Substitutions in a nanobody against a bacterial DUF1801 domain-containing protein

Target, a DUF1801 domain-containing protein: MTDNQKTDVDAFLRDTQLVSPENHALIIAIRDMFRKADASFGETIKYGGLVFMSGKDLVGGIFVYRKHLSIEFSVGAGFADPDGFLEGKGKHRRHLKIRTMADLEAKKVATYIAQTVPETGAP

Starting nanobody (VHH), numbered sequentially along the chain: QVQLQESGGGLVQPGGSLRLSCSASGSISGIVDSGWYRQALGKQRELVANIKDSGSTKYIDSVKGRFTISRDNAKNMVYLQMNSLKPEDTAVYFCNAVISGPMPPDRLLFYWGQGTQVTVSS

Modelled complex:
């Protein structure tokens, strides 16, 4: 019938750029980090945010909040977190709060995104 | 589900006035930001005016002094009063709302109306 997943992501990015160019720039930067970590991640819109899929498993996502973006990791409780940047009280999920482009380096976002990649590197 | 519906568009002569209304319905806990955007034929959608829950407003330069955005939170309504209309104001006008959900708290969702046509022509 249709490939609604690609269409939904394009609409979300367009809407974000119209409403908040600052959030759009952050979302694009974080999306590029996920793509660099694993080019095979699927992308779709769920729960109001841009989510990344390893096969059928949702591994992470980007969500807009009033004063920040949240990068959520489905199994973030198992991540190495030596600086204690991960937040959240759930059994499995953790997140990073991002307010500015500088936070991406200051909170070592790429190192957390790298931990979403499955151990065996299938192409 | 939240739905936005615009009304008040139409055909008007240069110098005329129109008042656009945006009605928000559905499961709404609160509108954080709302605005009017417009899209002229063959162009990208652009901001016209925005109003925050604080009451703070923002306008693009080409409409300052002519357009006034306002909101009625009790009725979940957003308005755009458009005075001294010019042919270059001709476009489809879209209402937008950024709504904070209760679960999780403060997560923002974006909603758009279907648009209402404004035509300013001699």
């Amino acid at each position: 019938m249709t490939d609604n997943q690609k269409t939904d992501v394009d609409a979300f990015l367009r809407d974000t750029q119209l409403v908040s160019p600052e959030n759009h720039a952050l979302i694009i930067a974080i999306r590029d980090m996920f793509r660099k970590a694993d080019a095979s991640f699927g992308e779709t819109i769920k729960y109001g945010g841009l989510v990344f899929m390893s096969g059928k498993d949702l591994v992470g996502g980007i969500f807009v909040y009033r004063k920040h973006l949240s990068i959520e990791f489905s199994v973030g409780a198992g991540f190495a977190d030596p600086d204690g940047f991960l937040e959240g009280k759930g059994k499995h999920r953790r997140h990073l709060k991002i307010r500015t482009m500088a936070d991406l380096e200051a909170k070592k976002v790429a190192t957390y995104i790298a931990q979403t990649v499955p151990e065996t590197g299938a192409p | 589900q939240v739905q936005l519906q615009e009304s008040g568009g139409g055909l008007v002569q240069p110098g005329g006035s129109l008042r656009l209304s945006c009605s928000a319905s559905g499961s709404i806990s609160g509108i954080v930001d709302s605005g009017w955007y417009r899209q002229a034929l063959g162009k990208q959608r652009e901001l016209v005016a925005n109003i925050k829950d604080s009451g703070s407003t923002k306008y693009i330069d080409s409409v300052k002094g002519r357009f006034t955005i306002s909101r009625d939170n009790a009725k979940n309504m957003v308005y755009l009063q458009m005075n001294s209309l010019k042919p270059e104001d001709t476009a489809v006008y879209f209402c937008n709302a950024v709504i904070s959900g209760p679960m999780p708290p403060d997560r923002l969702l974006f909603y758009w109306g279907q648009g209402t046509q404004v035509t300013v022509s001699s």

All structures and binding effects described here come from computation, and none has been measured.

D53R, in CDR2 of the starting nanobody, is expected to hurt binding. D53 forms a salt bridge with R66, which lies in a target loop. The arginine replaces that attraction with a positive charge close to another positive charge, and the binder's V32 also stops packing against R66. Repulsion is the likely cause, and the starting sequence stays in place.

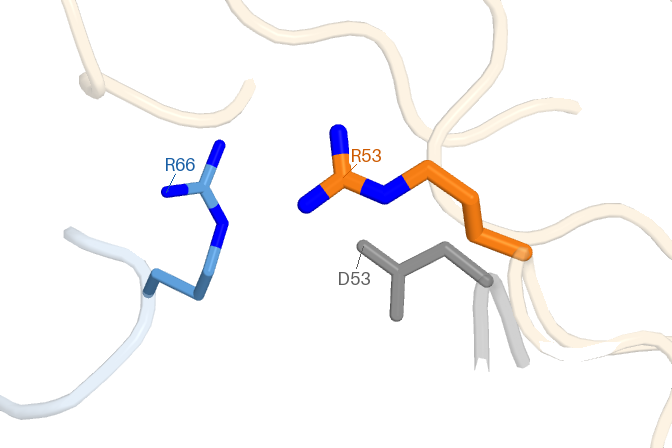
D53R beside target R66, with the old side chain in gray, the new one in orange and the target's residues in blue. Here and below, any dashes link polar atoms that lie close in one sampled model; only those that persist from model to model count as bonds in the text.

P104A, in CDR3, is predicted to be deleterious. The proline only grazes the target's Y65, and the alanine has no lasting contact. Elsewhere, the binder's D106 gains packing with target Y65 and its F110 with target V19, so the contacts do not explain the loss. Proline restricts the backbone and may help hold the loop in shape. It is retained.

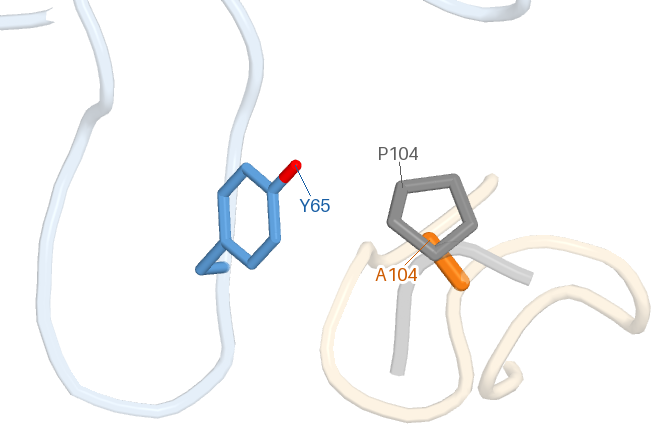
P104A with target Y65.

With D33K, in CDR1, predicted affinity rises sharply. The aspartate makes no steady contact, whereas the lysine hydrogen-bonds to the backbone of V19 in a target helix. Lysine has the reach and the donor group to meet a backbone carbonyl, which a charged aspartate lacks. The binder's F110 and W112 also begin to pack on V19, so the gain may reflect a closer fit along this helix as well as the bond itself. This mutant becomes the best design so far.

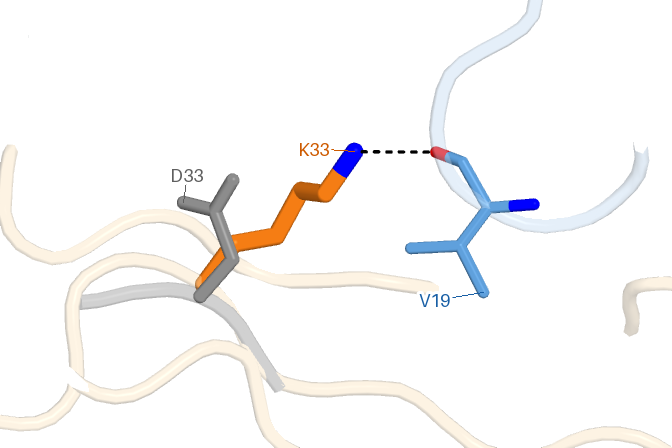
D33K with target V19.

The mutant D53L/N96T/D106Q/R107G is expected to be a much weaker binder than the D33K design. In CDR3, R107 packs on the target's F63 and Y65, hydrogen-bonds to Y65 and the Y47 backbone, and forms a salt bridge with E72. Glycine, having no side chain, is left with a backbone bond to Y47. Q106 also bonds to the Y47 backbone, giving up the R66 backbone partner that D106 has. L53 cannot make the salt bridge to R66, and T96 loses the faint touch of N96 on target V19.

The binder also shifts on the target. Its P105 moves against Y47, F63 and Y65, while V32, K33 and Y37 lose their contacts with R66, V19 and L18, respectively. Removing the well-connected arginine is a plausible cause, but its effect cannot be separated from the others. None of these substitutions is kept.

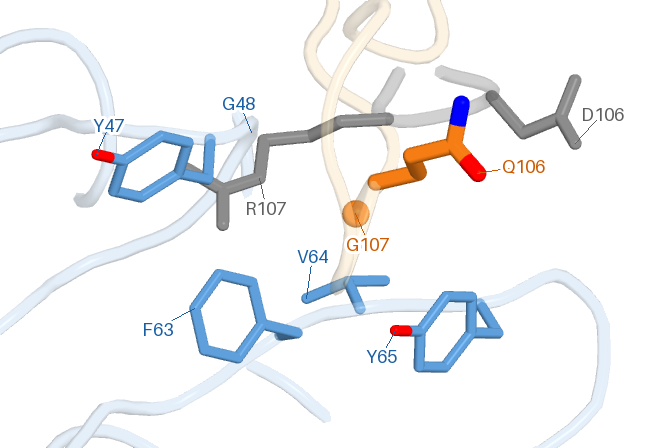
R107G and D106Q with target Y47, G48, F63, V64 and Y65, the old binder laid onto the new pose.

V32E, in CDR1, is predicted to be neutral. Valine packs against the target's R66, and glutamate preserves that packing while adding a salt bridge. An exposed ion pair can cost about as much in lost hydration as it returns, which may be why the new bond brings no clear gain. The D33K design remains the best so far.

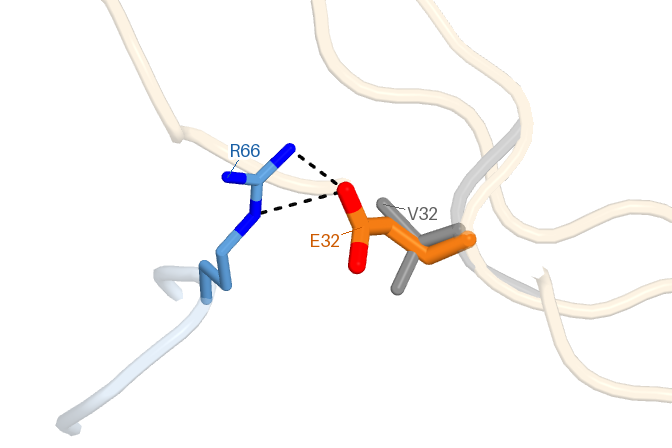
V32E with target R66.

Computed binding goes up with F110M, in CDR3. Phenylalanine packs on T16 and V19 of the target helix, and methionine packs on D15 and V19. A flexible, unbranched hydrophobic chain may settle against this surface more easily than a rigid ring. The rest of the loop adjusts too: P104 leaves target Y65, and D106 packs there while losing its backbone bond to target R66. The best design so far now carries D33K/F110M.

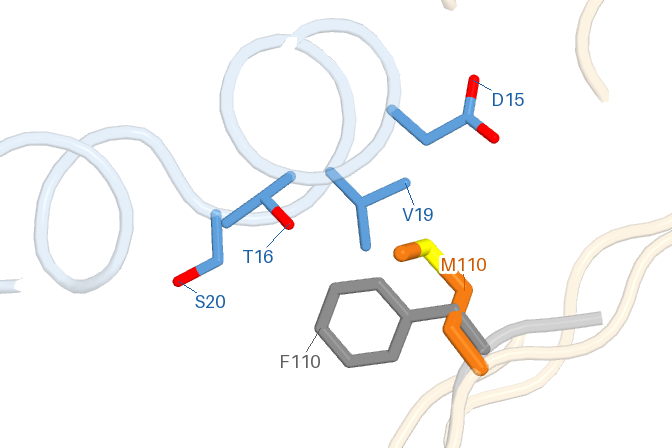
F110M with target D15, T16, V19 and S20.

For V32I/D53E/L108G/M110I, predicted affinity falls. I32 still packs on target R66, E53 keeps the salt bridge to it, and I110 touches target D15 and V19 as methionine does. The clearest change is at CDR3 position 108, where leucine packs on the target's V64, Y65 and R66 and pairs backbone to backbone with V64. Glycine retains only the pairing and makes the loop more flexible.

Elsewhere, framework Y37 gains a hydrogen bond to the backbone of target L18, while framework R45 loses its packing on that residue. The binder's D106 trades packing on Y65 for a backbone bond and a salt bridge with R66. Loss of the leucine side chain is the leading suspect, though it is not isolated here. The mutant is set aside.

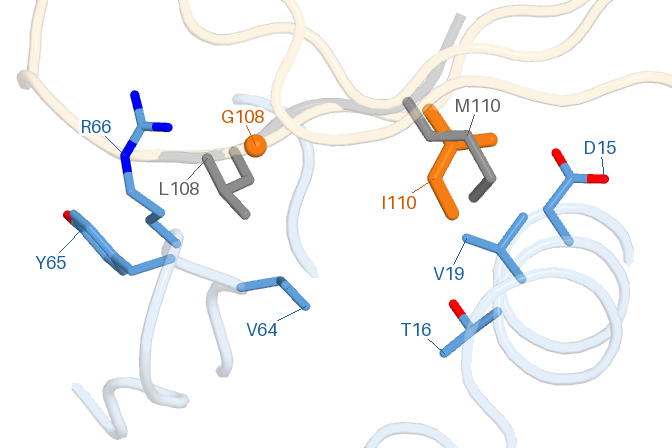
L108G and M110I with target D15, T16, V19, V64, Y65 and R66.

V98M/D106V/L108V/M110Y, all in CDR3, is predicted to be strongly deleterious. M98 packs on target V19, which V98 hardly reaches, and the binder's N96 and Y37 gain contacts with V19 and L18, respectively. V106 only brushes target Y65, where D106 packs. V108 keeps all of leucine's partners, and Y110 lies on target T16 and V19, as the original phenylalanine does. These contacts do little to explain so large a drop. A ring at 110 and a shorter, branched side chain at 108 may both fit less well. D33K/F110M remains the best design so far.

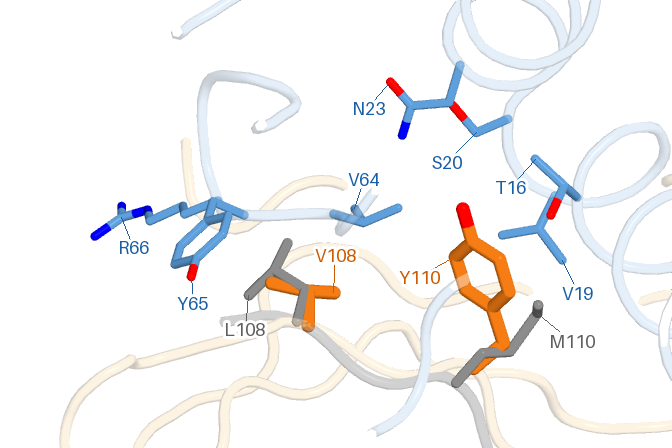
M110Y and L108V with target T16, V19, S20, V64, Y65 and R66.

G30S/V32E/S100E/L109F is expected to be a stronger binder. G30 in CDR1 and S100 in CDR3 have no stable contact with the target, but S30 hydrogen-bonds to its R66 and E100 forms a salt bridge with it. Both suit arginine, whose positive guanidinium group can donate to several oxygen atoms at once. E32 packs on R66 as valine does. F109 takes over from leucine against target G48, where the absence of a side chain may leave room for a flat ring.

The binder's Y37 and N96 now pack on target V19. D106 leaves Y65 and recovers its backbone bond to R66, and R107 loses its hydrogen bond to Y65. The gain belongs to the group, since only V32E has been tried alone, with no clear effect. All four substitutions join D33K/F110M in the best design so far.

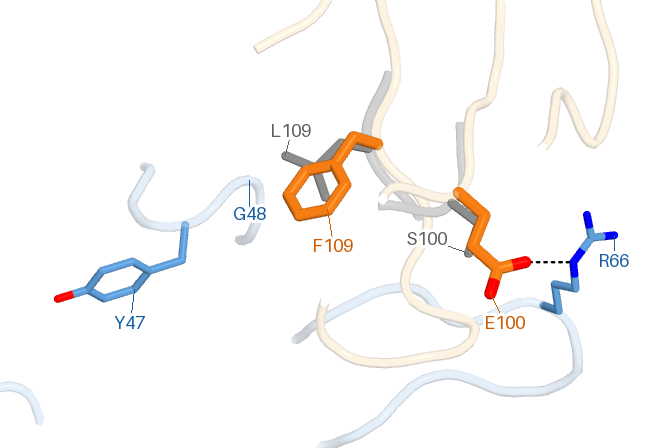
L109F and S100E with target Y47, G48 and R66.

L108I is expected to hurt. Isoleucine keeps the backbone pairing with target V64 and packs on V64, Y65 and R66 just as leucine does, so the contacts offer no explanation. The two side chains are the same size, but isoleucine branches next to the backbone and may sit less comfortably against the target strand. That would also fit the earlier mutant containing L108V. Leucine stays.

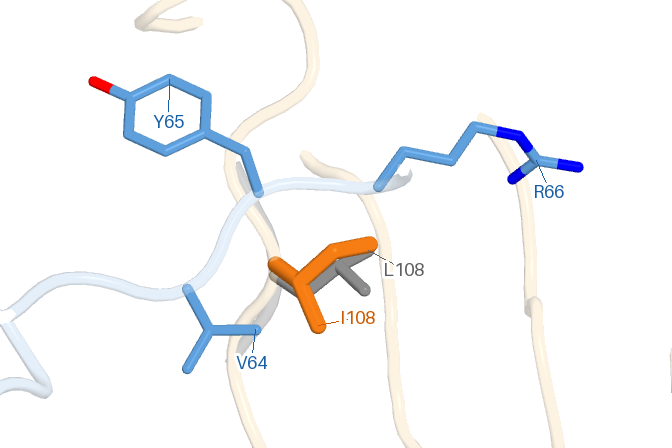
L108I with target V64, Y65 and R66.

Computed binding goes down with K33E. Glutamate cannot donate the hydrogen bond that lysine makes to the backbone of target V19, and it scarcely reaches that residue. The binder's N96 also loses its packing on V19, while E32 gains a salt bridge to target R66. Both acidic residues tried at 33 fare worse than lysine, which suggests that a positively charged donor matters more than length alone. K33 is kept.

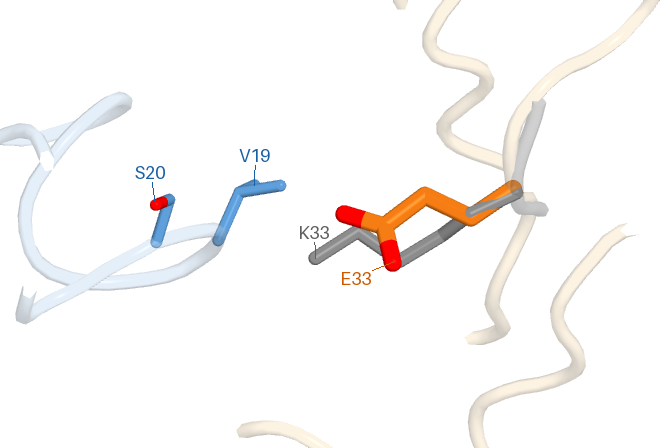
K33E with target V19 and S20.

Predicted affinity falls steeply with M110D. Aspartate still touches target V19 but loses methionine's packing on D15, and the binder's Y37 and N96 both come away from V19. A carboxylate is probably costly beside a hydrophobic valine and near the acidic D15. A salt bridge from E32 to target R66 and packing of P104 on target Y65 appear but do not compensate. Methionine is retained.

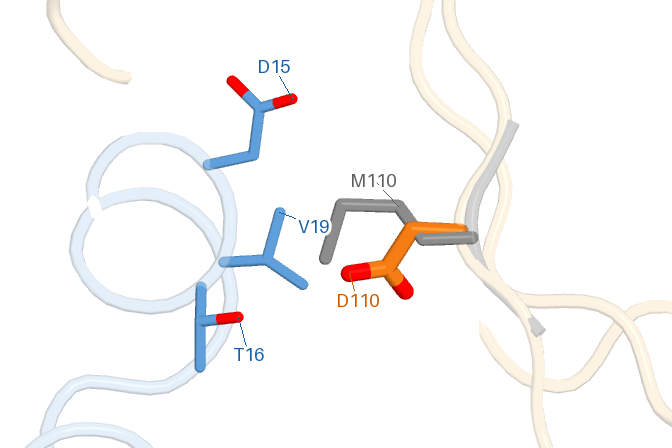
M110D with target D15, T16 and V19.

D53S is expected to make little difference. Serine gives up the salt bridge to target R66 and has no steady contact of its own, but the binder's D106 forms a salt bridge with R66 instead. With E100 also present, D53 appears dispensable in this design. This suggests that the earlier penalty for D53R may owe more to the added positive charge than to the missing aspartate. The best design so far keeps D53.

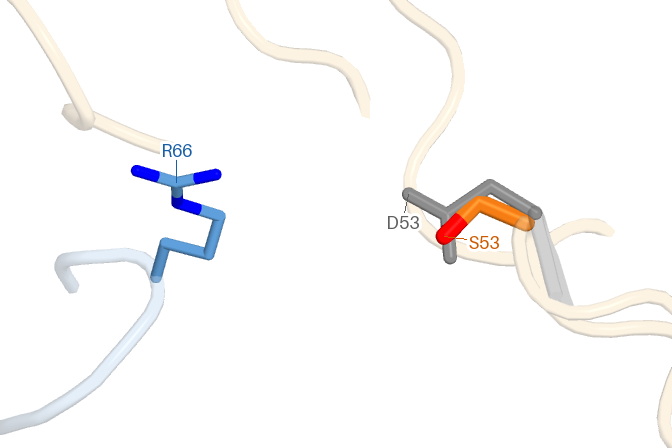
D53S with target R66.

With N96I/D106F/L108Y/M110H, computed binding goes down a long way. The substitutions replace CDR3 residues on both parts of the site: N96 and M110 pack on target V19, while D106 and L108 bond to the backbone of target R66 and V64, respectively. The mutant cannot be placed reliably on the target, so its contacts cannot be interpreted. The added rings may crowd the interface, but no single substitution can be blamed, and none is carried forward.

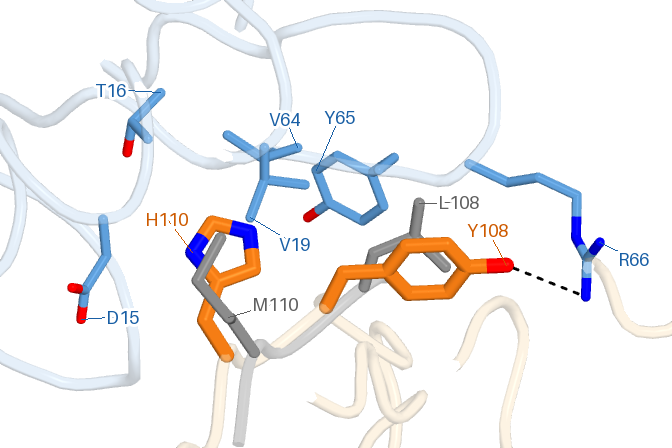
L108Y and M110H with target D15, T16, V19, V64, Y65 and R66.

K33L/K58N/V98L/M110T is expected to weaken binding greatly. L33 has no side-chain donor for the backbone of target V19 and only skims that residue. The short, polar T110 loses methionine's packing on target D15 and V19. Position 58 in CDR2 has no steady contact with either side chain, and L98 reaches V19 as faintly as valine does.

The binder's Y37, N96 and W112 all lose their packing on V19 as well. New polar contacts, from E32 to target R66 and from R107 to target Y65 and E72, do not make up the difference. A loosened hold on the helix is the likely cause, though the shares of the individual substitutions are unknown. The mutant is not kept.

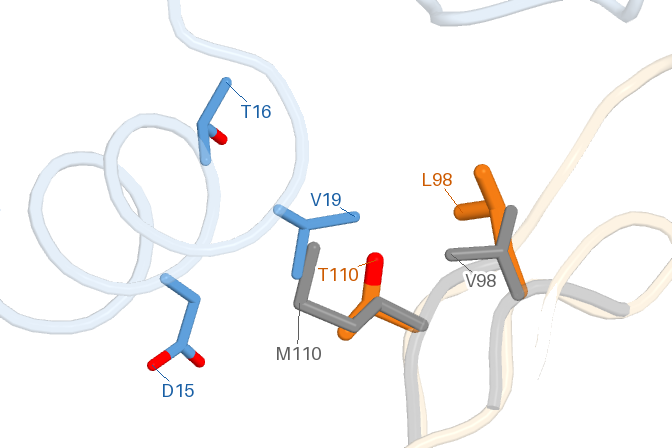
M110T and V98L with target D15, T16 and V19.

The best design overall carries G30S/V32E/D33K/S100E/L109F/F110M. It is predicted to be a much stronger binder than the starting nanobody, and its interface is modelled with confidence.

Final sequence: QVQLQESGGGLVQPGGSLRLSCSASGSISSIEKSGWYRQALGKQRELVANIKDSGSTKYIDSVKGRFTISRDNAKNMVYLQMNSLKPEDTAVYFCNAVIEGPMPPDRLFMYWGQGTQVTVSS

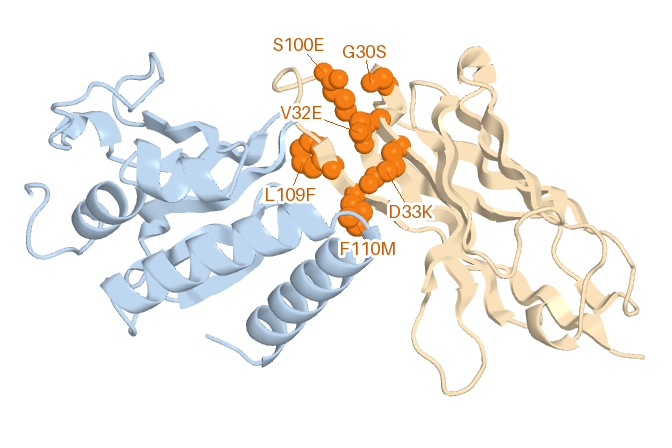
The whole final complex, with the target in pale blue, the binder in pale orange and the side chains that differ from the start as orange spheres.

The predictions favor a binder that holds two parts of this target together. On the helix bearing D15, L18 and V19, they favor lysine at binder position 33 to donate a hydrogen bond to the V19 backbone, and flexible, hydrophobic methionine at 110 to cover D15 and V19. N96 and framework Y37, R45 and W112 complete this surface, with W112 also hydrogen-bonding to D15. Acidic residues at 33 or 110 are best avoided, and phenylalanine at 110 does less well than methionine.

Along the target's F63 to R66 and the neighboring Y47 and G48, the favored design uses CDR3 backbone bonds from D106 and L108, the long side chain of R107 against F63 and Y65, and a hydrophobic residue at 109 over G48. Leucine is preferred at 108, where even isoleucine lowers predicted affinity, and P104 is worth keeping despite its minimal contact. Around target R66, the predictions favor acidic or neutral polar side chains, as at binder positions 30, 32, 53 and 100, and disfavor arginine at 53. Individual salt bridges there can be added or exchanged with little computed effect, and in these mutants they do not compensate for a weakened hold on V19.